# Reshaping a minibinder against a bacterial antidote protein

The target is a putative addiction module antidote protein from bacteria.

Target sequence: MTTHDDVAEHLRTPEEMAAYLEACLEEADGDAAFVAKALGDIARAKGMSQVARDAGLSRESLYKALSGERVPGFDTILRVTKALGLRLHAQAAAMAQPGSTPDTQDGSPHEHD

Starting binder: DQELLSVIPVRYKMEGGKLMQIPIVLYRDREGVVRAFRMALPPKSESPEELERVLRAAIRRAEEVLAQ

Backbone model:
Amino acid sequence: MTTHDDVAEHLRTPEEMAAYLEACLEEADGDAAFVAKALGDIARAKGMSQVARDAGLSRESLYKALSGERVPGFDTILRVTKALGLRLHAQAAAMAQPGSTPDTQDGSPHEHD
Amino acid sequence: DQELLSVIPVRYKMEGGKLMQIPIVLYRDREGVVRAFRMALPPKSESPEELERVLRAAIRRAEEVLAQ
């Protein structure tokens, strides 16, 4: 393992950036800081100064928002994804794998007692 | 055939502070679309030797999967 194993070096085209983000969203399983760090990888690959300008943020604000050390607001996420040239879309969550079933049904509302 | 583009060793900490490394494979499918998949090759430890072993295994496996 090298000391300079920077994800940004692997992301050379918009298509690679989009595929990477999609895989990270699946891996994150709702961890917003993880997703922010992935967006930071993409922003470094495109150029932090250009992304900050396109997102309407200072370079410092963009760096902090995408560091993975804090959870940015969702409005920041939307502005950054747009500035990266990415478009979000929704897809129904099928079962994660064939033959596997989510454990729970919708009985959770009654767990409030 | 499908073209291997990169194998990215994404690392993160799980609850409890354990380090995970999840190889993410970027590839171009037969229709020219860039796609990714994750590999289930978690390292057994954080040692540099084990992390390198997992990365090499991921590369070999990715090449095999994409050559089919």
């Amino acid at each position: 393992m090298t000391t300079h194993d920077d994800v940004a070096e692997h992301l050379r085209t918009p298509e690679e950036m989009a595929a990477y983000l999609e895989a990270c969203l699946e891996e994150a399983d709702g961890d917003a800081a993880f997703v922010a760090k992935a967006l930071g990888d993409i922003a470094r690959a495109k150029g932090m100064s250009q992304v900050a300008r396109d997102a309407g943020l200072s370079r410092e604000s963009l760096y902090k928002a995408l560091s993975g050390e804090r959870v940015p607001g969702f409005d920041t996420i939307l502005r950054v994804t747009k500035a990266l040239g990415l478009r979000l879309h929704a897809q129904a969550a099928a079962m994660a794998q064939p033959g596997s079933t989510p454990d729970t049904q919708d009985g959770s509302p009654h767990e409030h007692d | 055939d499908q073209e291997l583009l990169s194998v990215i060793p994404v690392r993160y900490k799980m609850e409890g502070g354990k380090l995970m490394q999840i190889p993410i494979v970027l590839y171009r499918d037969r229709e020219g679309v860039v796609r990714a998949f994750r590999m289930a090759l978690p390292p057994k430890s954080e040692s540099p030797e084990e992390l390198e072993r997992v990365l090499r295994a991921a590369i070999r496996r990715a090449e095999e999967v994409l050559a089919q």

Nothing here is measured: every structure and every effect on binding is a prediction.

## The binder's sheet against the target's helix

If I22L and I24L are introduced into the binder, binding is predicted to weaken, so the starting design remains the incumbent. On the second strand, Leu24 still meets target Tyr20 and Ala23, while Leu22 keeps target Glu27 and adds Phe34. But the binder shifts: its Ser6 leaves target His10, Ile8 leaves Tyr20, and Tyr12 reaches Lys37 while losing its hydrogen bond to Glu27. Moving a side-chain branch may be enough to unsettle the neighboring strand.

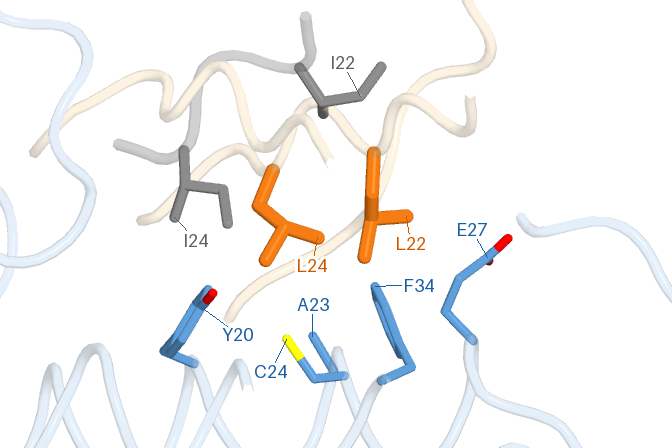
I24L and I22L beside target Tyr20, Ala23, Glu27 and Phe34, with old side chains gray, new ones orange and target residues blue. The close-ups each come from a single predicted structure, whose polar contacts are dashed; the description keeps to bonds found in a majority of the models.

The predicted affinity of the I24M, R35Y and E52R variant comes out far behind the incumbent's, with no reliable bound position. Binder Arg35 only grazes target Ala19 and Glu52 has no steady contact, so suspicion falls on position 24, where flexible methionine may cover target Tyr20 and Ala23 less well than isoleucine.

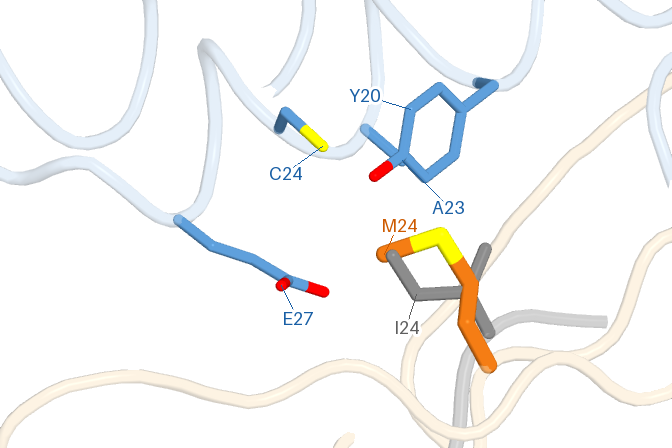
I24M beside target Tyr20, Ala23, Cys24 and Glu27.

The I24V and L26E variant is modelled as a much weaker binder and cannot be placed with confidence. Both replaced second-strand residues lie against target Tyr20, and Leu26 also meets target Glu16 and Ala19. Valine offers less nonpolar surface, while glutamate probably brings a negative charge close to Glu16.

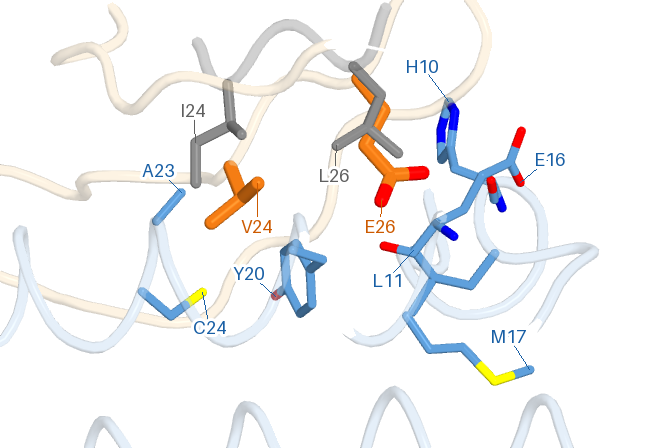
L26E and I24V, overlaid on the earlier pose, near target Glu16, Tyr20 and Ala23.

## The target's acidic patch

If L5I and R38E are introduced, binding is expected to weaken sharply, and the pose becomes uncertain. In the incumbent, first-strand Leu5 makes a backbone hydrogen bond to target Arg12, and third-strand Arg38 forms salt bridges with target Glu26 and Glu27. Reversing that charge would turn attraction into repulsion, the likelier cause of the loss.

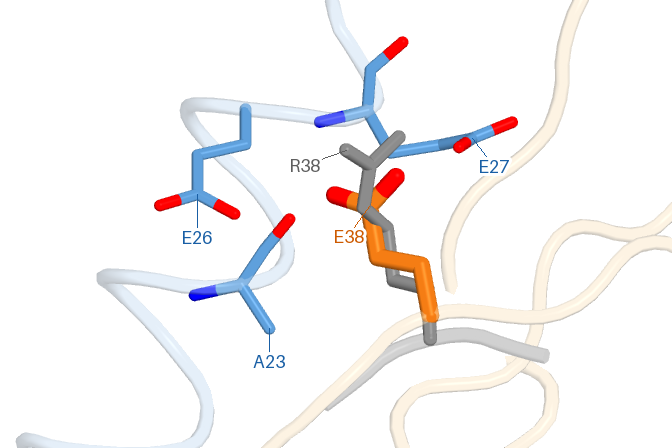
R38E, overlaid on the earlier pose, beside target Ala23, Glu26 and Glu27.

The computed affinity of the R38F and E52W variant falls far behind, with no dependable pose. Phenylalanine cannot replace the salt bridges of binder Arg38, which suggests that bulk alone does not satisfy this acidic patch. The tryptophan on the binder's helix may also contribute.

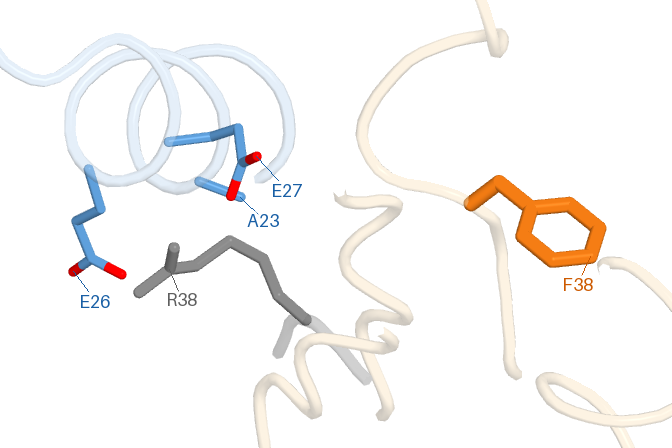
R38F, overlaid on the earlier pose, beside target Ala23, Glu26 and Glu27.

The P9Q, R11N and R35H variant is predicted to be a weaker binder than the incumbent. Binder positions 9 and 35 remain marginal contacts, while first-strand position 11 gives up target Met1 and just brushes Lys37. The cost may be indirect: as the binder shifts, its Tyr12 loses the hydrogen bond to target Glu27, and its Arg38 the salt bridge to Glu26.

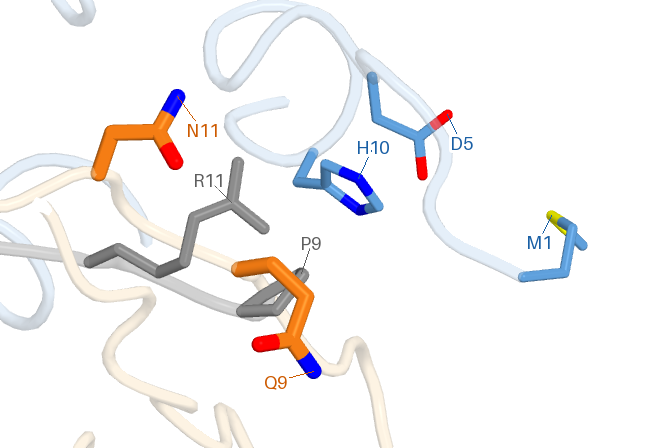
R11N and P9Q with target Met1, Asp5 and His10.

If Y12G, I22L and V34H are introduced, modelled binding weakens greatly and no clear pose emerges. Glycine removes both the ring that meets target Phe34 and the hydrogen-bonding side chain beside Glu27, and may loosen the first strand. Histidine also adds bulk where binder Val34 fits against target Glu15 and Glu16, so no single replacement can be blamed.

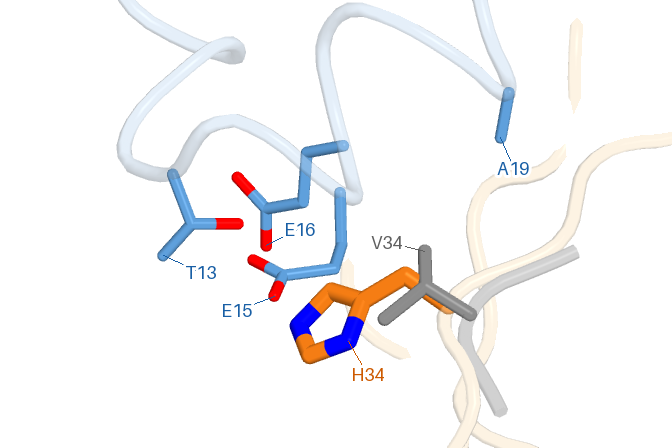
V34H, overlaid on the earlier pose, near target Glu15, Glu16 and Ala19.

## Around target Ala19 and Tyr20

Set against the incumbent, the I24V and L26F variant comes out far behind in predicted affinity, without a trustworthy pose. Both binder positions stay hydrophobic, but one shrinks and the other grows. The surface around target Tyr20 seems to demand a particular shape as well as nonpolar character.

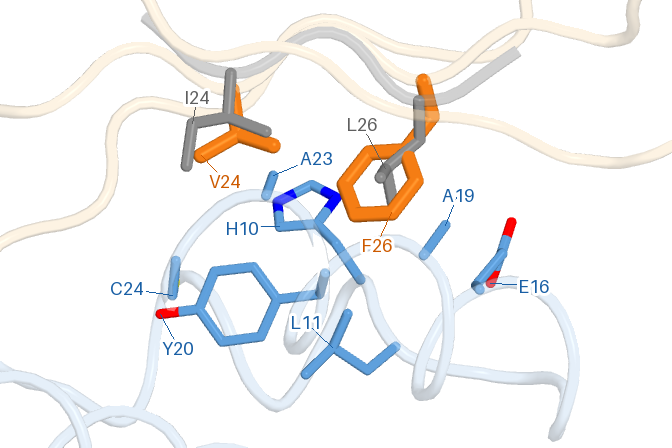
L26F and I24V near target Glu16, Ala19, Tyr20 and Ala23.

The A36R, R38E and E52G variant is computed to be a much weaker binder, and its placement is unresolved. Third-strand Ala36 sits against target Ala19, where arginine may not fit. Position 38 again turns negative opposite the target's glutamates, and glycine could destabilize the binder's helix.

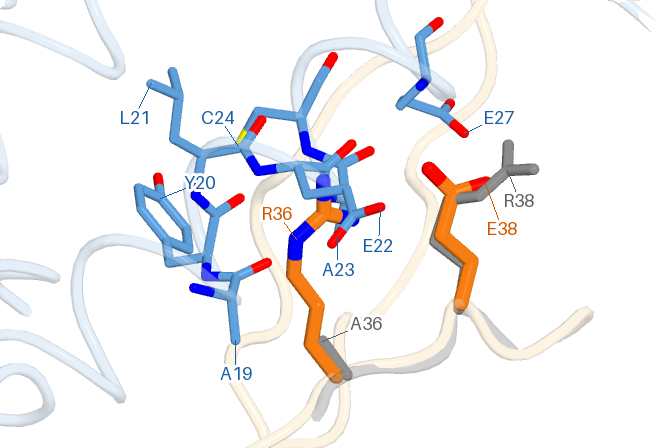
R38E and A36R, overlaid on the earlier pose, near target Ala19, Glu22, Ala23 and Glu27.

If V7Q, I8T and R35L are introduced, predicted binding drops steeply, leaving no credible pose. Binder Val7 and Arg35 only skim the target, whereas first-strand Ile8 nestles among target Val7, His10 and Tyr20. Threonine keeps the branching but is smaller and more polar, making it the leading suspect.

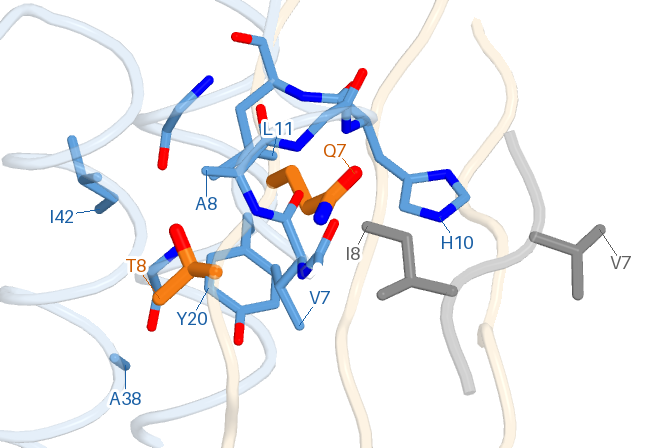
I8T and V7Q, overlaid on the earlier pose, near target Val7, His10 and Tyr20.

The modelled affinity of the L26F and E52D variant trails far behind, again with an uncertain pose. E52D is a mild change at a position without steady target contact. Both variants carrying L26F fare badly, suggesting that a rigid ring fits poorly where leucine meets target Glu16, Ala19 and Tyr20.

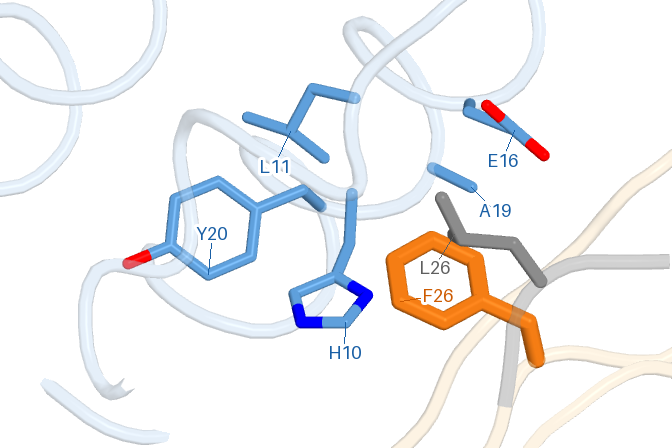
L26F beside target Glu16, Ala19 and Tyr20.

The V10I and V34P variant is expected to be a far weaker binder and finds no convincing position. Isoleucine adds bulk where binder Val10 meets target Tyr20 and Phe34. Proline lacks the backbone NH used in strand pairing and may distort the third strand opposite target Glu15 and Glu16.

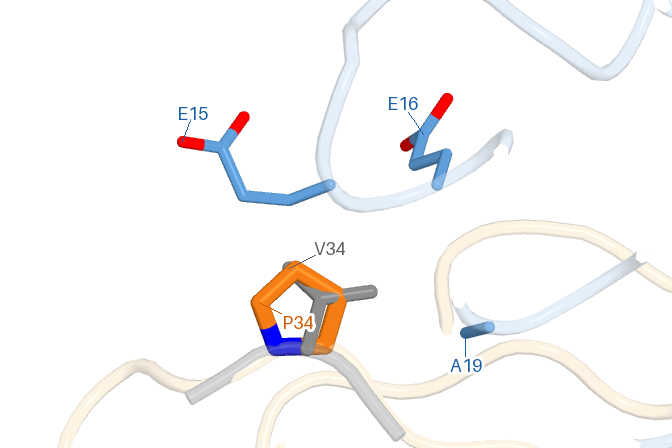
V34P, overlaid on the earlier pose, beside target Glu15, Glu16 and Ala19.

## The third strand and its surroundings

If D1S and F37M are introduced, binding is predicted to improve, and this variant becomes the incumbent. Neither the binder's first residue nor third-strand position 37 holds a steady target contact, before or after. The pose shifts, but direct contacts do not explain the gain.

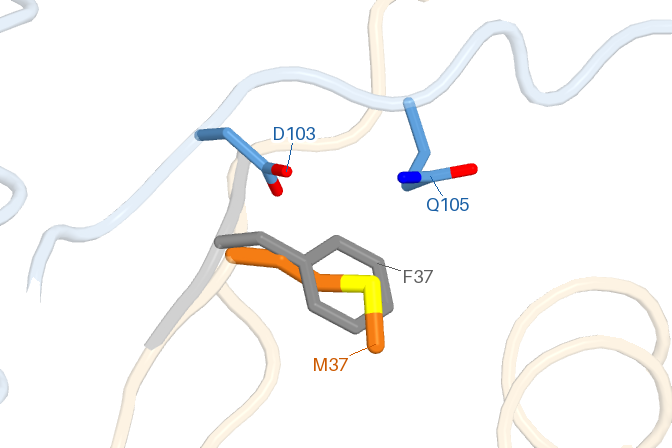
F37M, with the old binder overlaid on the new pose, near target Asp103 and Gln105.

The computed affinity of the A36G, E46I and E64R variant comes out far behind the new incumbent's. Binder Ala36 rests on target Ala19, whereas glycine only brushes Ala19 and Ala23. Loop position 46 and helix position 64 make no lasting target contact. The binder moves, its Tyr12 losing the hydrogen bond to target Glu27 and its Arg38 leaving Glu26, but which replacement drives this is unclear.

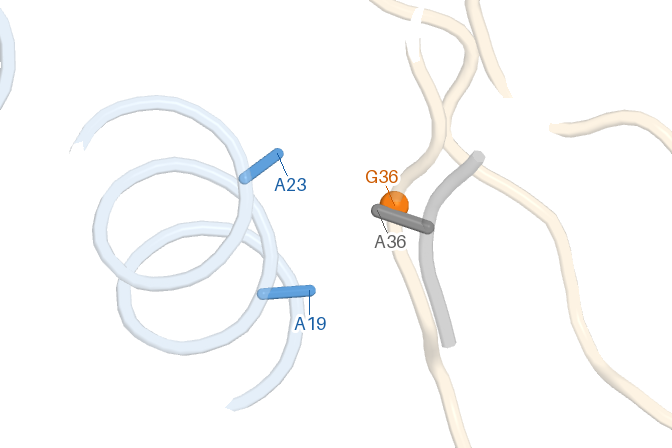
A36G opposite target Ala19 and Ala23.

The L5V and R38K variant is predicted to be a weaker binder. Lysine keeps the salt bridge to target Glu27 but lacks arginine's contact with Glu26. Binder Val5 touches target Glu16, without leucine's backbone hydrogen bond to Arg12. Arginine's broader charged tip may suit the patch better, though either replacement could be responsible.

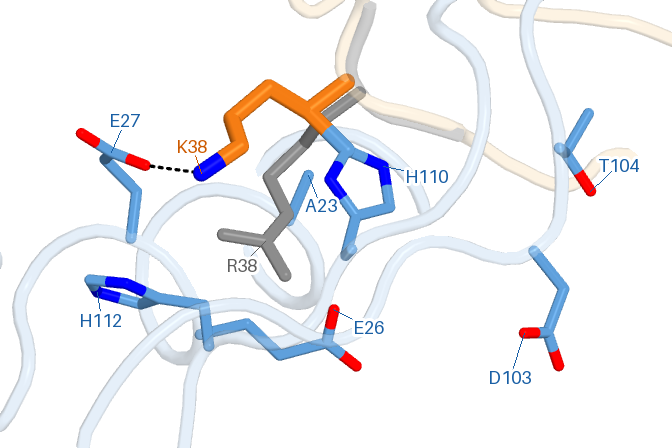
R38K with target Ala23, Glu26 and Glu27 among the surrounding residues.

If P23F, A36G and L51A are introduced, predicted binding improves greatly, and all three pass into the incumbent. Second-strand position 23 and helix position 51 have no steady target contact on either side of this change, and Gly36 again only grazes target Ala19 and Ala23. The binder settles differently: its Ser6 gains a hydrogen bond to target His10, and its Arg11 lies against target Glu27 and hydrogen-bonds to that residue's backbone. In exchange, binder Leu5 loses its bond to target Arg12, and Tyr12 loses both its bond to Glu27 and its contact with Phe34.

A36G thus appears in both a large loss and a large gain, so it cannot be credited alone. The combination may adjust the binder's own fold and, through it, the way the sheet meets the target.

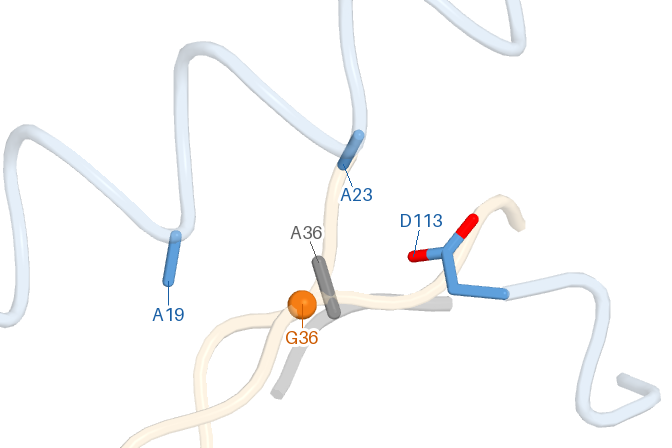
A36G with target Ala19, Ala23 and Asp113.

## The binder's helix and first strand

The predicted affinity of the L55M and R61W variant comes out about even with the incumbent's, and neither replacement is kept. On the binder's helix, position 55 still lacks a steady contact, while Trp61 gains one with target Pro109. Binder Ser6 loses its hydrogen bond to target His10, so gain and loss may cancel.

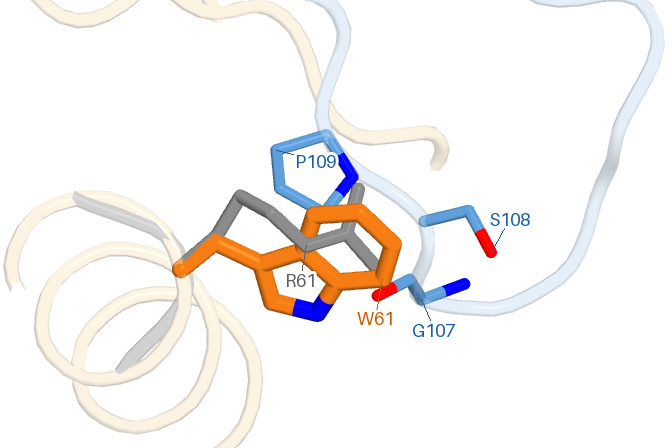
R61W, with the old binder overlaid on the new pose, near target Gly107, Ser108 and Pro109.

The I8E, P9H and R35M variant is modelled as a much weaker binder. Binder Glu8 still meets target Val7 and His10, even hydrogen-bonding to the latter, but loses Tyr20. The hydrogen bonds from binder Ser6 and Arg11 also disappear, while positions 9 and 35 offer little contact before or after. Together with the I8T variant, this suggests that position 8 needs a hydrophobic side chain more than a polar bond.

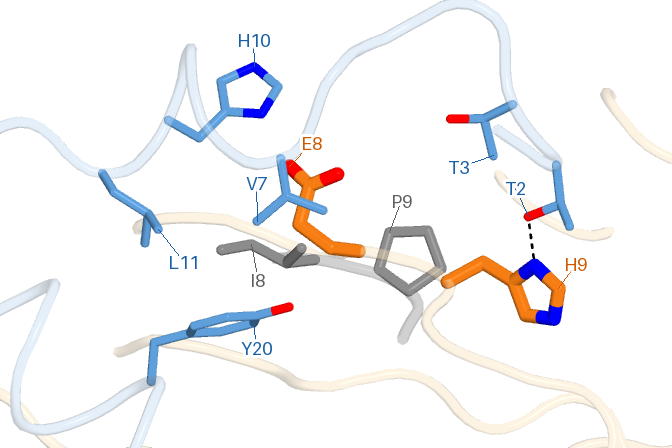
I8E and P9H near target Val7, His10, Leu11 and Tyr20.

## The whole interface

The best design carries D1S, P23F, A36G, F37M and L51A, and is predicted to bind far better than the start, with a confidently modelled interface.

Final binder: SQELLSVIPVRYKMEGGKLMQIFIVLYRDREGVVRGMRMALPPKSESPEEAERVLRAAIRRAEEVLAQ

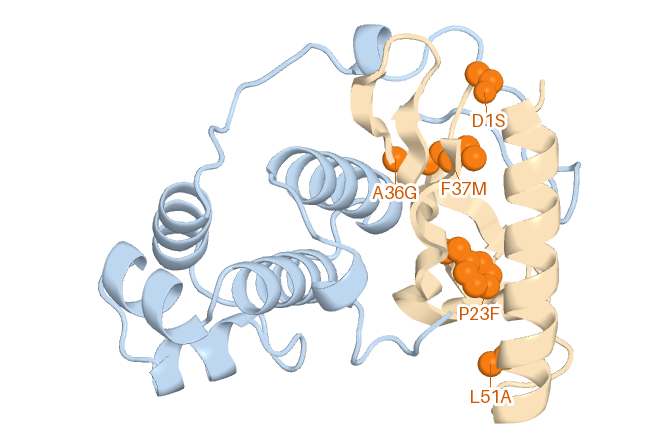
The final complex, with the target pale blue, the binder pale orange and side chains that differ from the start as orange spheres.

The predictions favor a sheet that surrounds target Tyr20 with medium-sized aliphatic side chains: binder Ile8, Val10, Ile24 and Leu26, flanked by Ile22 and Val34. Every variant that alters this set loses ground, even with conservative replacements, although none tests a replacement alone.

Around that core, they favor a small hydrogen-bonding residue, binder Ser6, at target His10, and positive charge at the acidic patch. In the final design, binder Arg11, Lys13 and Arg38 all form salt bridges with target Glu27, and Arg11 also pairs with target Asp31. Binder Glu15 lies close to Glu27, a possible repulsion that remains untested.

The predictions argue against polar residues at binder position 8, an acid or aromatic ring at 26, proline or histidine at 34, and giving up arginine at 38. The gains come from combinations that leave the core side chains intact and change residues with little or no target contact, perhaps by altering how the binder sits.